Mutations in a minibinder against a bacterial DUF2442 domain-containing protein

The binder covers a patch of strands and adjoining loops on the target, a bacterial DUF2442 domain-containing protein, where hydrophobic side chains lie among acidic ones. All structures here are modelled, and every verdict on binding comes from a computed assessment of the interface rather than a measurement.

Target sequence: MSTYTFPREARIHQVRFDNECIHVKLLDGRVISVPLQWIPTLYNAMPEEREKYEINQNRTMIIWDPDRSTINDEVSIADYIEQKKEIPNVWS

Starting binder sequence: PSERMMAALFKLRKQSLKGDREAVREVLEEVKGDPEFIRYREMLVAFMNPDARRVFLEVLEEVQ

Computed backbone of the complex, before any changes:
């Protein structure tokens, strides 16, 4: 069976914004940078509204609650670190 | 569903996603006996993120 291994400890440590990207540092040391343009709710919001996020208990998602921010969205880290799955090959 | 019920379902989804158990409990205490909520509860659960689903079901069990 081909090994398809998700990175262990793919949990959010820190979130930072600049004018172009959201940068997410994971507990395992990886940094994921996603262009804000890929997430129109963030791109079109005022920068101070982007800062009003919350991280869920399992640290797998960044969440904007419409009761706290003009933004109503969430970002799942798994969507941006998805690895290509290999289907098991049977060779003769 | 009614506008009131849609708002409750959306709030349950978002608060469960955040893991805000007290916010989830507050909404559930208001709607748990409402026939409209009971009708749509299974759909809400089916579309939830797995982590949110766990939070929601745990709190639902506590308020019944």
């Amino acid at each position: 069976m081909s090994t398809y291994t998700f990175p262990r400890e793919a949990r959010i440590h820190q979130v930072r914004f600049d004018n172009e990207c959201i940068h997410v540092k994971l507990l395992d040391g990886r940094v994921i940078s996603v262009p804000l343009q890929w997430i129109p709710t963030l791109y079109n919001a005022m920068p101070e509204e982007r800062e009003k996020y919350e991280i869920n208990q399992n640290r797998t998602m960044i969440i904007w609650d419409p009761d706290r921010s003009t933004i109503n969205d969430e970002v799942s880290i798994a969507d941006y670190i998805e690895q290509k799955k290999e289907i098991p090959n049977v060779w003769s | 569903p009614s506008e009131r019920m849609m708002a409750a379902l959306f709030k349950l989804r978002k608060q469960s996603l955040k893991g805000d158990r007290e916010a989830v409990r507050e909404v559930l205490e208001e709607v748990k006996g409402d026939p409209e909520f009971i009708r749509y509860r299974e759909m809400l659960v089916a579309f939830m993120n797995p982590d949110a689903r766990r939070v929601f079901l745990e709190v639902l069990e506590e308020v019944q």

In the starting model, the binder's first helix lays Arg13, Lys14, Gln15, Leu17 and Lys18 against this patch, while Asp51 reaches the target from the fourth helix. Each candidate is made from, and compared with, the parent sequence, meaning the best design up to that point. Mutations always refer to the binder.

The first candidate, L17E/K18R, scores far below the parent sequence. Leu17 normally packs against Met61, Ile63 and Glu74 in the target's strands, and Lys18 lies on Ile63 while forming salt bridges with Glu54 and Asp65. The candidate has no reliable bound model. Arginine preserves the positive charge, whereas glutamate brings a negative one toward hydrophobic side chains and Glu74. That mismatch is a plausible cause, although the two mutations cannot be separated.

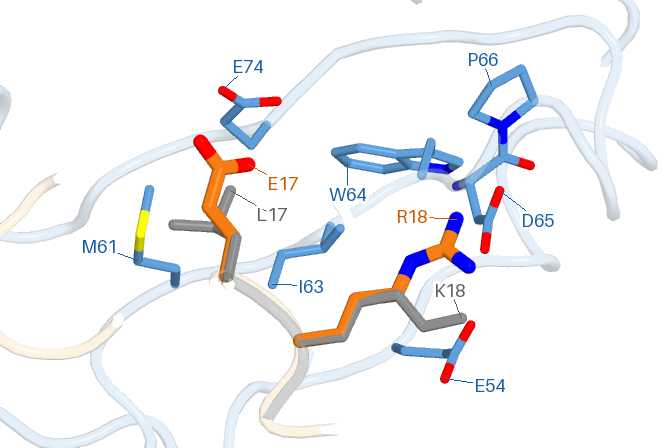
L17E/K18R overlaid on the parent's pose near target Glu54, Met61, Ile63, Asp65 and Glu74, with old side chains gray, new ones orange and target residues blue. Only one of the repeated predictions is pictured each time, with dashes for its possible hydrogen bonds; the text counts only contacts that most of the models share.

With K14F, predicted affinity falls. Lys14 hydrogen-bonds to the target's Asn72 and to the backbone of Trp64 and Asp73, forms a salt bridge with Glu74, and rests against Asp65 and Pro66. A phenyl ring can make none of these polar bonds, which may be why the model finds no dependable placement for this binder.

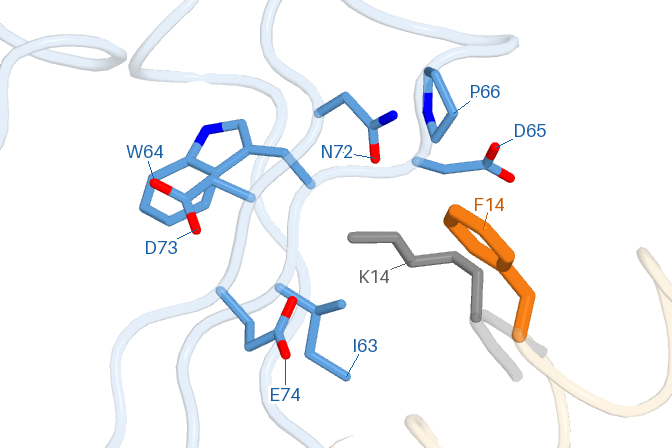
K14F beside target Trp64, Asp65, Pro66, Asn72, Asp73 and Glu74.

L17Q/D51H is predicted to be strongly deleterious. The mutations put a polar amide in place of the leucine on the target's Met61 and Ile63, and replace the aspartate that hydrogen-bonds to Asn58. How this candidate would dock is uncertain. Poorer hydrophobic packing is a reasonable inference, but the histidine may also contribute.

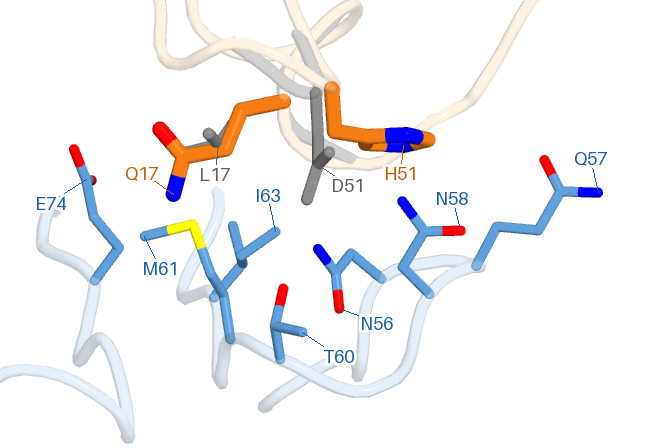
L17Q/D51H overlaid on the parent's pose, with target Asn58, Met61, Ile63 and Glu74.

Combining two first-helix mutations in R13H/L17S lowers predicted affinity sharply. Both original residues meet the target's Glu74, Arg13 through a salt bridge and Leu17 through packing. Histidine is shorter than arginine and mostly uncharged, and serine is too small and polar to cover Met61 and Ile63. Either change could account for the lack of a convincing complex.

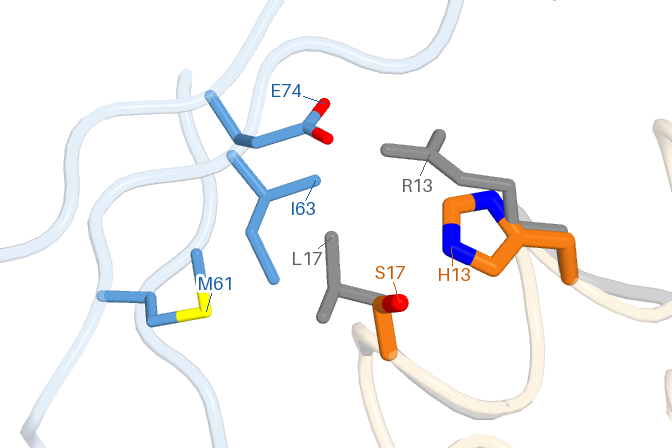
R13H/L17S overlaid on the parent's pose, with target Met61, Ile63 and Glu74.

Q15F/D51N scores well below the parent sequence. Gln15 hydrogen-bonds to the target's Asp65, and Asp51 to Asn58. Phenylalanine cannot maintain the first bond, while asparagine could in principle keep the second, though without the charge. No trustworthy binding arrangement emerges, and the loss cannot be assigned to either site.

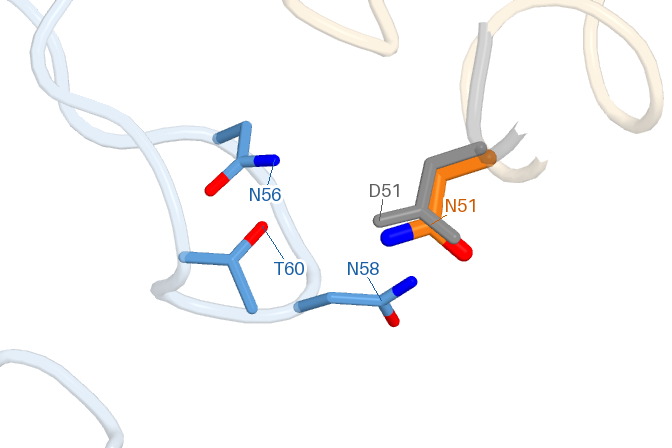
D51N, from Q15F/D51N, overlaid on the parent's pose near target Asn56, Asn58 and Thr60.

For K14R, the fall in predicted affinity is large. The charge is unchanged, yet the model no longer places the binder with confidence. Lysine's compact ammonium group sits among the target's Asn72, Glu74 and the backbone of Trp64 and Asp73, and the broad, flat guanidinium group may not fit that arrangement. Positive charge alone appears insufficient here.

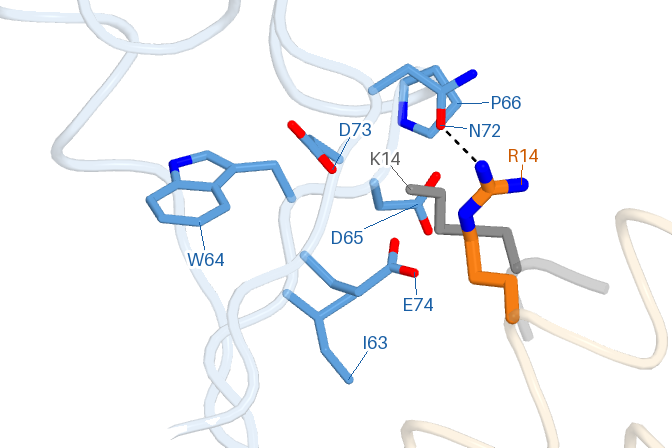
K14R among target Trp64, Asn72, Asp73 and Glu74.

The pair K14N/L17I is predicted to be highly deleterious. Asparagine lacks the reach and charge that connect Lys14 to the target's Glu74. Isoleucine remains hydrophobic, but branches closer to the backbone than leucine and would present a different shape to Met61 and Ile63. With no credible docked structure and two changes at once, the effect of isoleucine itself remains unknown.

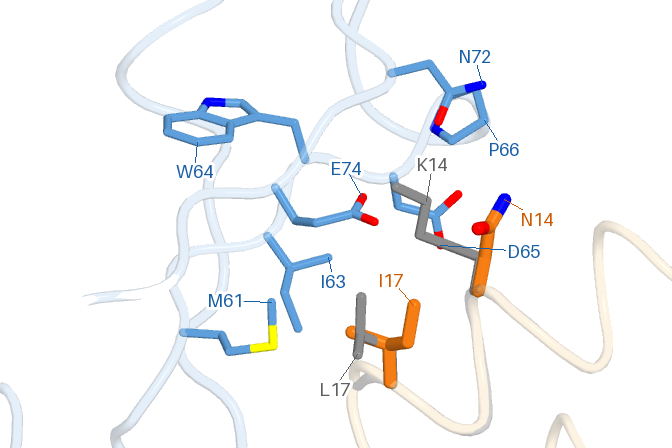
K14N/L17I overlaid on the parent's pose, with target Met61, Ile63, Trp64, Asn72 and Glu74.

L17P scores far below the parent sequence. Proline gives up the side chain that extends to the target's Met61, Ile63 and Glu74, and it lacks the backbone amide hydrogen used in helical bonding. The bound position becomes uncertain, perhaps through both lost packing and distortion of the first helix.

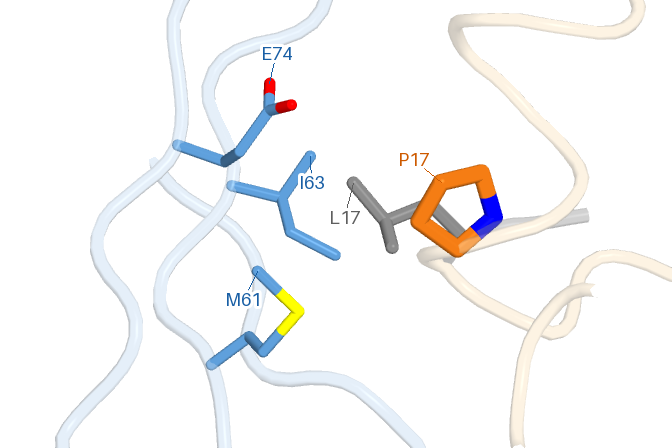
L17P overlaid on the parent's pose, facing target Met61, Ile63 and Glu74.

Predicted affinity rises with F10K. Neither the old phenylalanine nor the new lysine, both in the first helix, touches the target consistently, so direct contacts do not explain the gain. Added positive charge may suit the acidic surface at longer range. F10K is carried into the parent sequence.

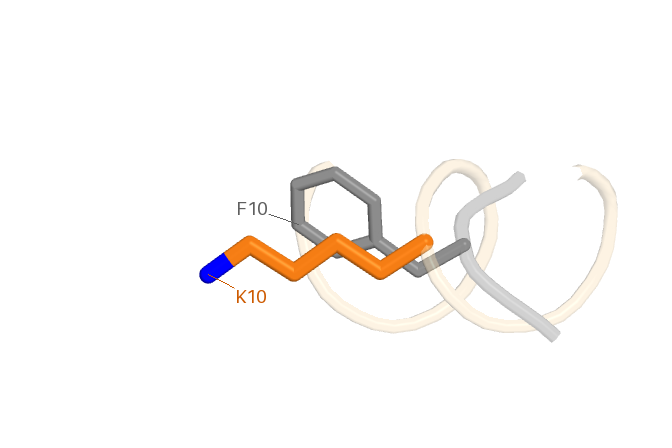
F10K, with no target residue close enough to be drawn.

On this background, L17R is predicted to be strongly deleterious. Although arginine could in principle pair with the target's Glu74, it replaces leucine's compact hydrocarbon surface beside Met61 and Ile63 with a long, charged side chain. The model cannot settle on a complex, which suggests that hydrophobic fit matters more at this position than charge pairing.

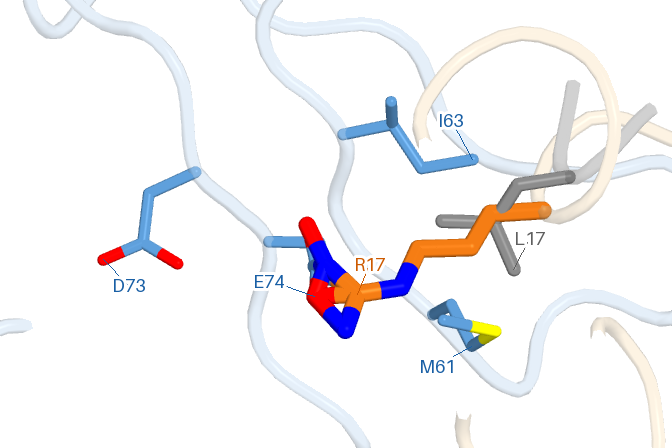
L17R near target Met61, Ile63, Asp73 and Glu74.

K11R scores above the parent sequence. Lys11, in the first helix, only grazes the target's Asp67, and arginine makes no persistent contact in this candidate. Its guanidinium group is chemically suited to the nearby acidic loop, but the modelled contacts offer no explanation for the improvement. The parent sequence now carries F10K/K11R.

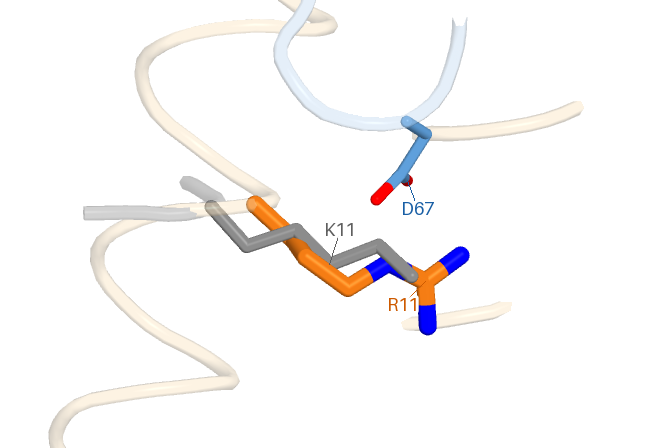
K11R near target Asp67.

When K14F is made in this newer parent sequence, predicted affinity falls steeply. Here a bound model is obtained, with Phe14 lying against the target's Ile63, Asp65 and Pro66, but the lysine's bonds to Asn72, Glu74 and the Trp64 backbone are gone. Elsewhere, binder Lys10 gains a salt bridge with Asp67, Lys18 a backbone-to-backbone hydrogen bond with Gln57, and Asn49 packing on Met61. The hydrogen bonds from binder Gln15 to Asp65 and from Asp51 to Asn58 disappear. In this sequence, the new contacts apparently do not repay the losses.

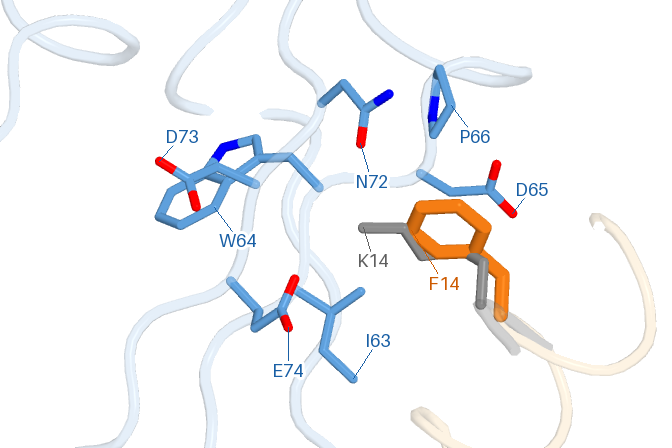
K14F in the F10K/K11R background, with target Ile63, Asp65, Pro66, Asn72 and Glu74.

K18H scores far below the parent sequence. Lys18 uses its long aliphatic stem to pack on the target's Ile63 and its charged tip to pair with Glu54 and Asp65. A short, largely neutral imidazole is ill suited to both roles, a likely reason that no well-defined complex is predicted.

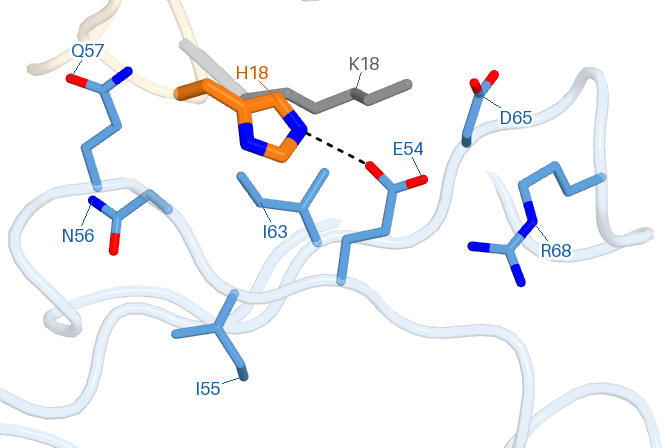
K18H near target Glu54, Gln57, Ile63 and Asp65.

A large drop in predicted affinity follows K14G. Glycine removes the side chain altogether, leaving nothing to bond with the target's Trp64, Asn72 and Glu74 or to pack against Asp65 and Pro66. It may also loosen the helix. The binder's placement on the target is again unresolved.

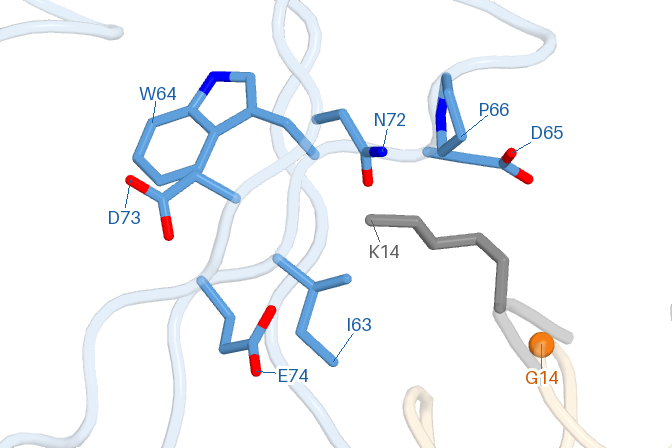
K14G opposite target Trp64, Asp65, Pro66, Asn72 and Glu74.

K14F/A23G is predicted to be strongly beneficial. Phe14 gives up the lysine's polar bonds and packs against the target's Ile63, Trp64, Asp65 and Pro66. Binder Arg13 gains a hydrogen bond to Asn72, formerly a partner of Lys14. Lys18 forms a backbone-to-backbone hydrogen bond with Gln57 while no longer packing on Glu54 and Asp65, and Gln15 loses its bond to Asp65.

Position 23, in the binder's second helix, has no lasting contact with the target as either alanine or glycine. Yet K14F alone scores far below the same parent sequence, so the ring's success depends on the accompanying mutation. Glycine might let the helices adjust and seat the ring better, but the contacts do not establish this, and A23G is not tested alone. Both mutations join the parent sequence.

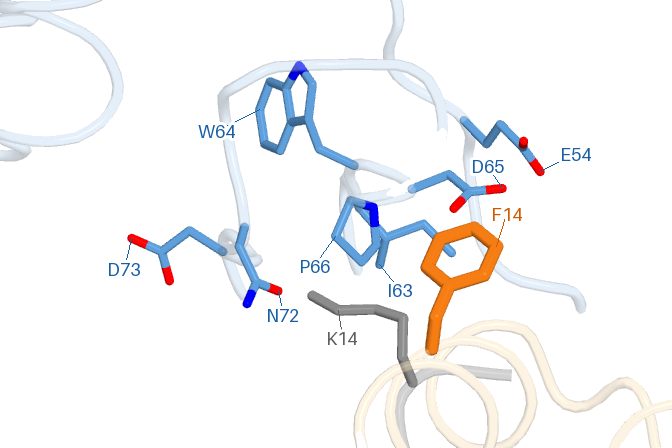
K14F, from K14F/A23G, with target Ile63, Trp64, Asp65 and Pro66.

D51T is predicted to be neutral. In the current parent sequence, Asp51 only brushes the target's Thr60 and Met61. Threonine packs against Met61, a contact that suits its methyl group, and binder Lys10 comes to rest on Pro66. These peripheral additions seem to count for little, and the mutation is not retained.

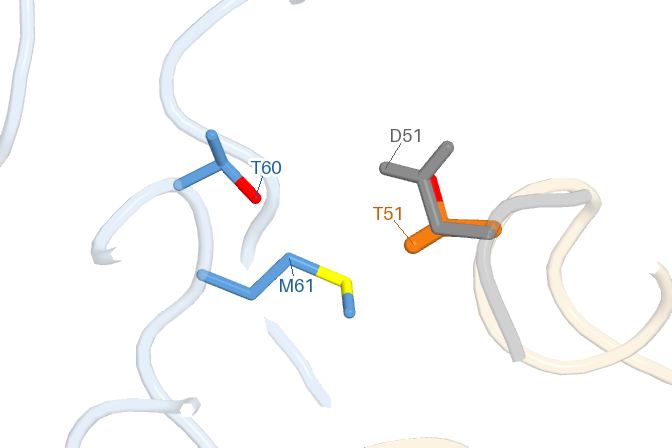
D51T beside target Thr60 and Met61.

With R13H/D51N, predicted affinity falls. Arg13 hydrogen-bonds to the target's Asn72 and forms a salt bridge with Glu74, whereas His13 scarcely reaches Glu74. Asn51, like the aspartate before it, makes only glancing contact with Met61. The lost arginine interactions are the likelier cause, though neither mutation is isolated, and the parent sequence stands.

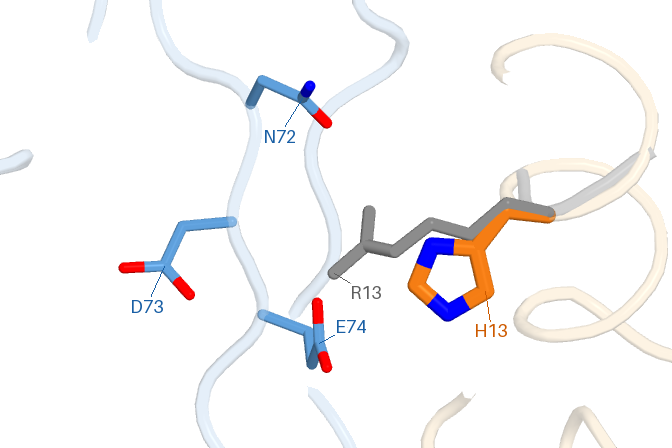
R13H, from R13H/D51N, near target Asn72, Asp73 and Glu74.

The best design overall is F10K/K11R/K14F/A23G, which scores far above the starting binder and has a confidently predicted interface.

Final binder sequence: PSERMMAALKRLRFQSLKGDREGVREVLEEVKGDPEFIRYREMLVAFMNPDARRVFLEVLEEVQ

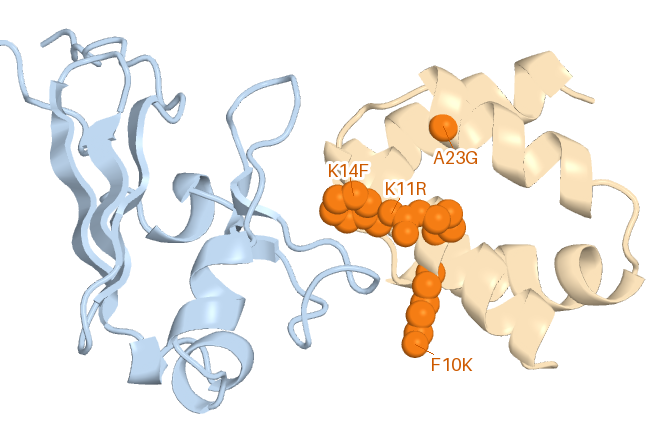
The final complex, with the target pale blue, the binder pale orange and side chains that differ from the start shown as orange spheres.

The predictions favor a binder whose first helix presents a hydrophobic center flanked by long, positively charged side chains. At the center, Leu17 packs on the target's Met61 and Glu74, and Phe14 covers Ile63 through Pro66. Phenylalanine is favored there only alongside Gly23; with Ala23, lysine outscores every replacement tried, including arginine. Around them, binder Arg13 engages Asn72 and Glu74, while Lys18 pairs with Glu54, packs on Ile63 and bonds through its backbone to Gln57. Arg11 forms salt bridges with Asp65 and Asp67 in the final model, although these are absent when it is first introduced. Lysine is preferred to phenylalanine at position 10, possibly for its charge. At the edge, binder Asn49 rests on Met61, and position 51 accepts aspartate or threonine.

The predictions argue against proline or arginine at position 17, and every combination that replaces this leucine also scores far lower. They likewise disfavor histidine at position 18, short side chains at position 14 and, less certainly, histidine at position 13. Above all, they favor keeping Leu17 and its basic neighbors in place and treating Phe14 and Gly23 as a pair.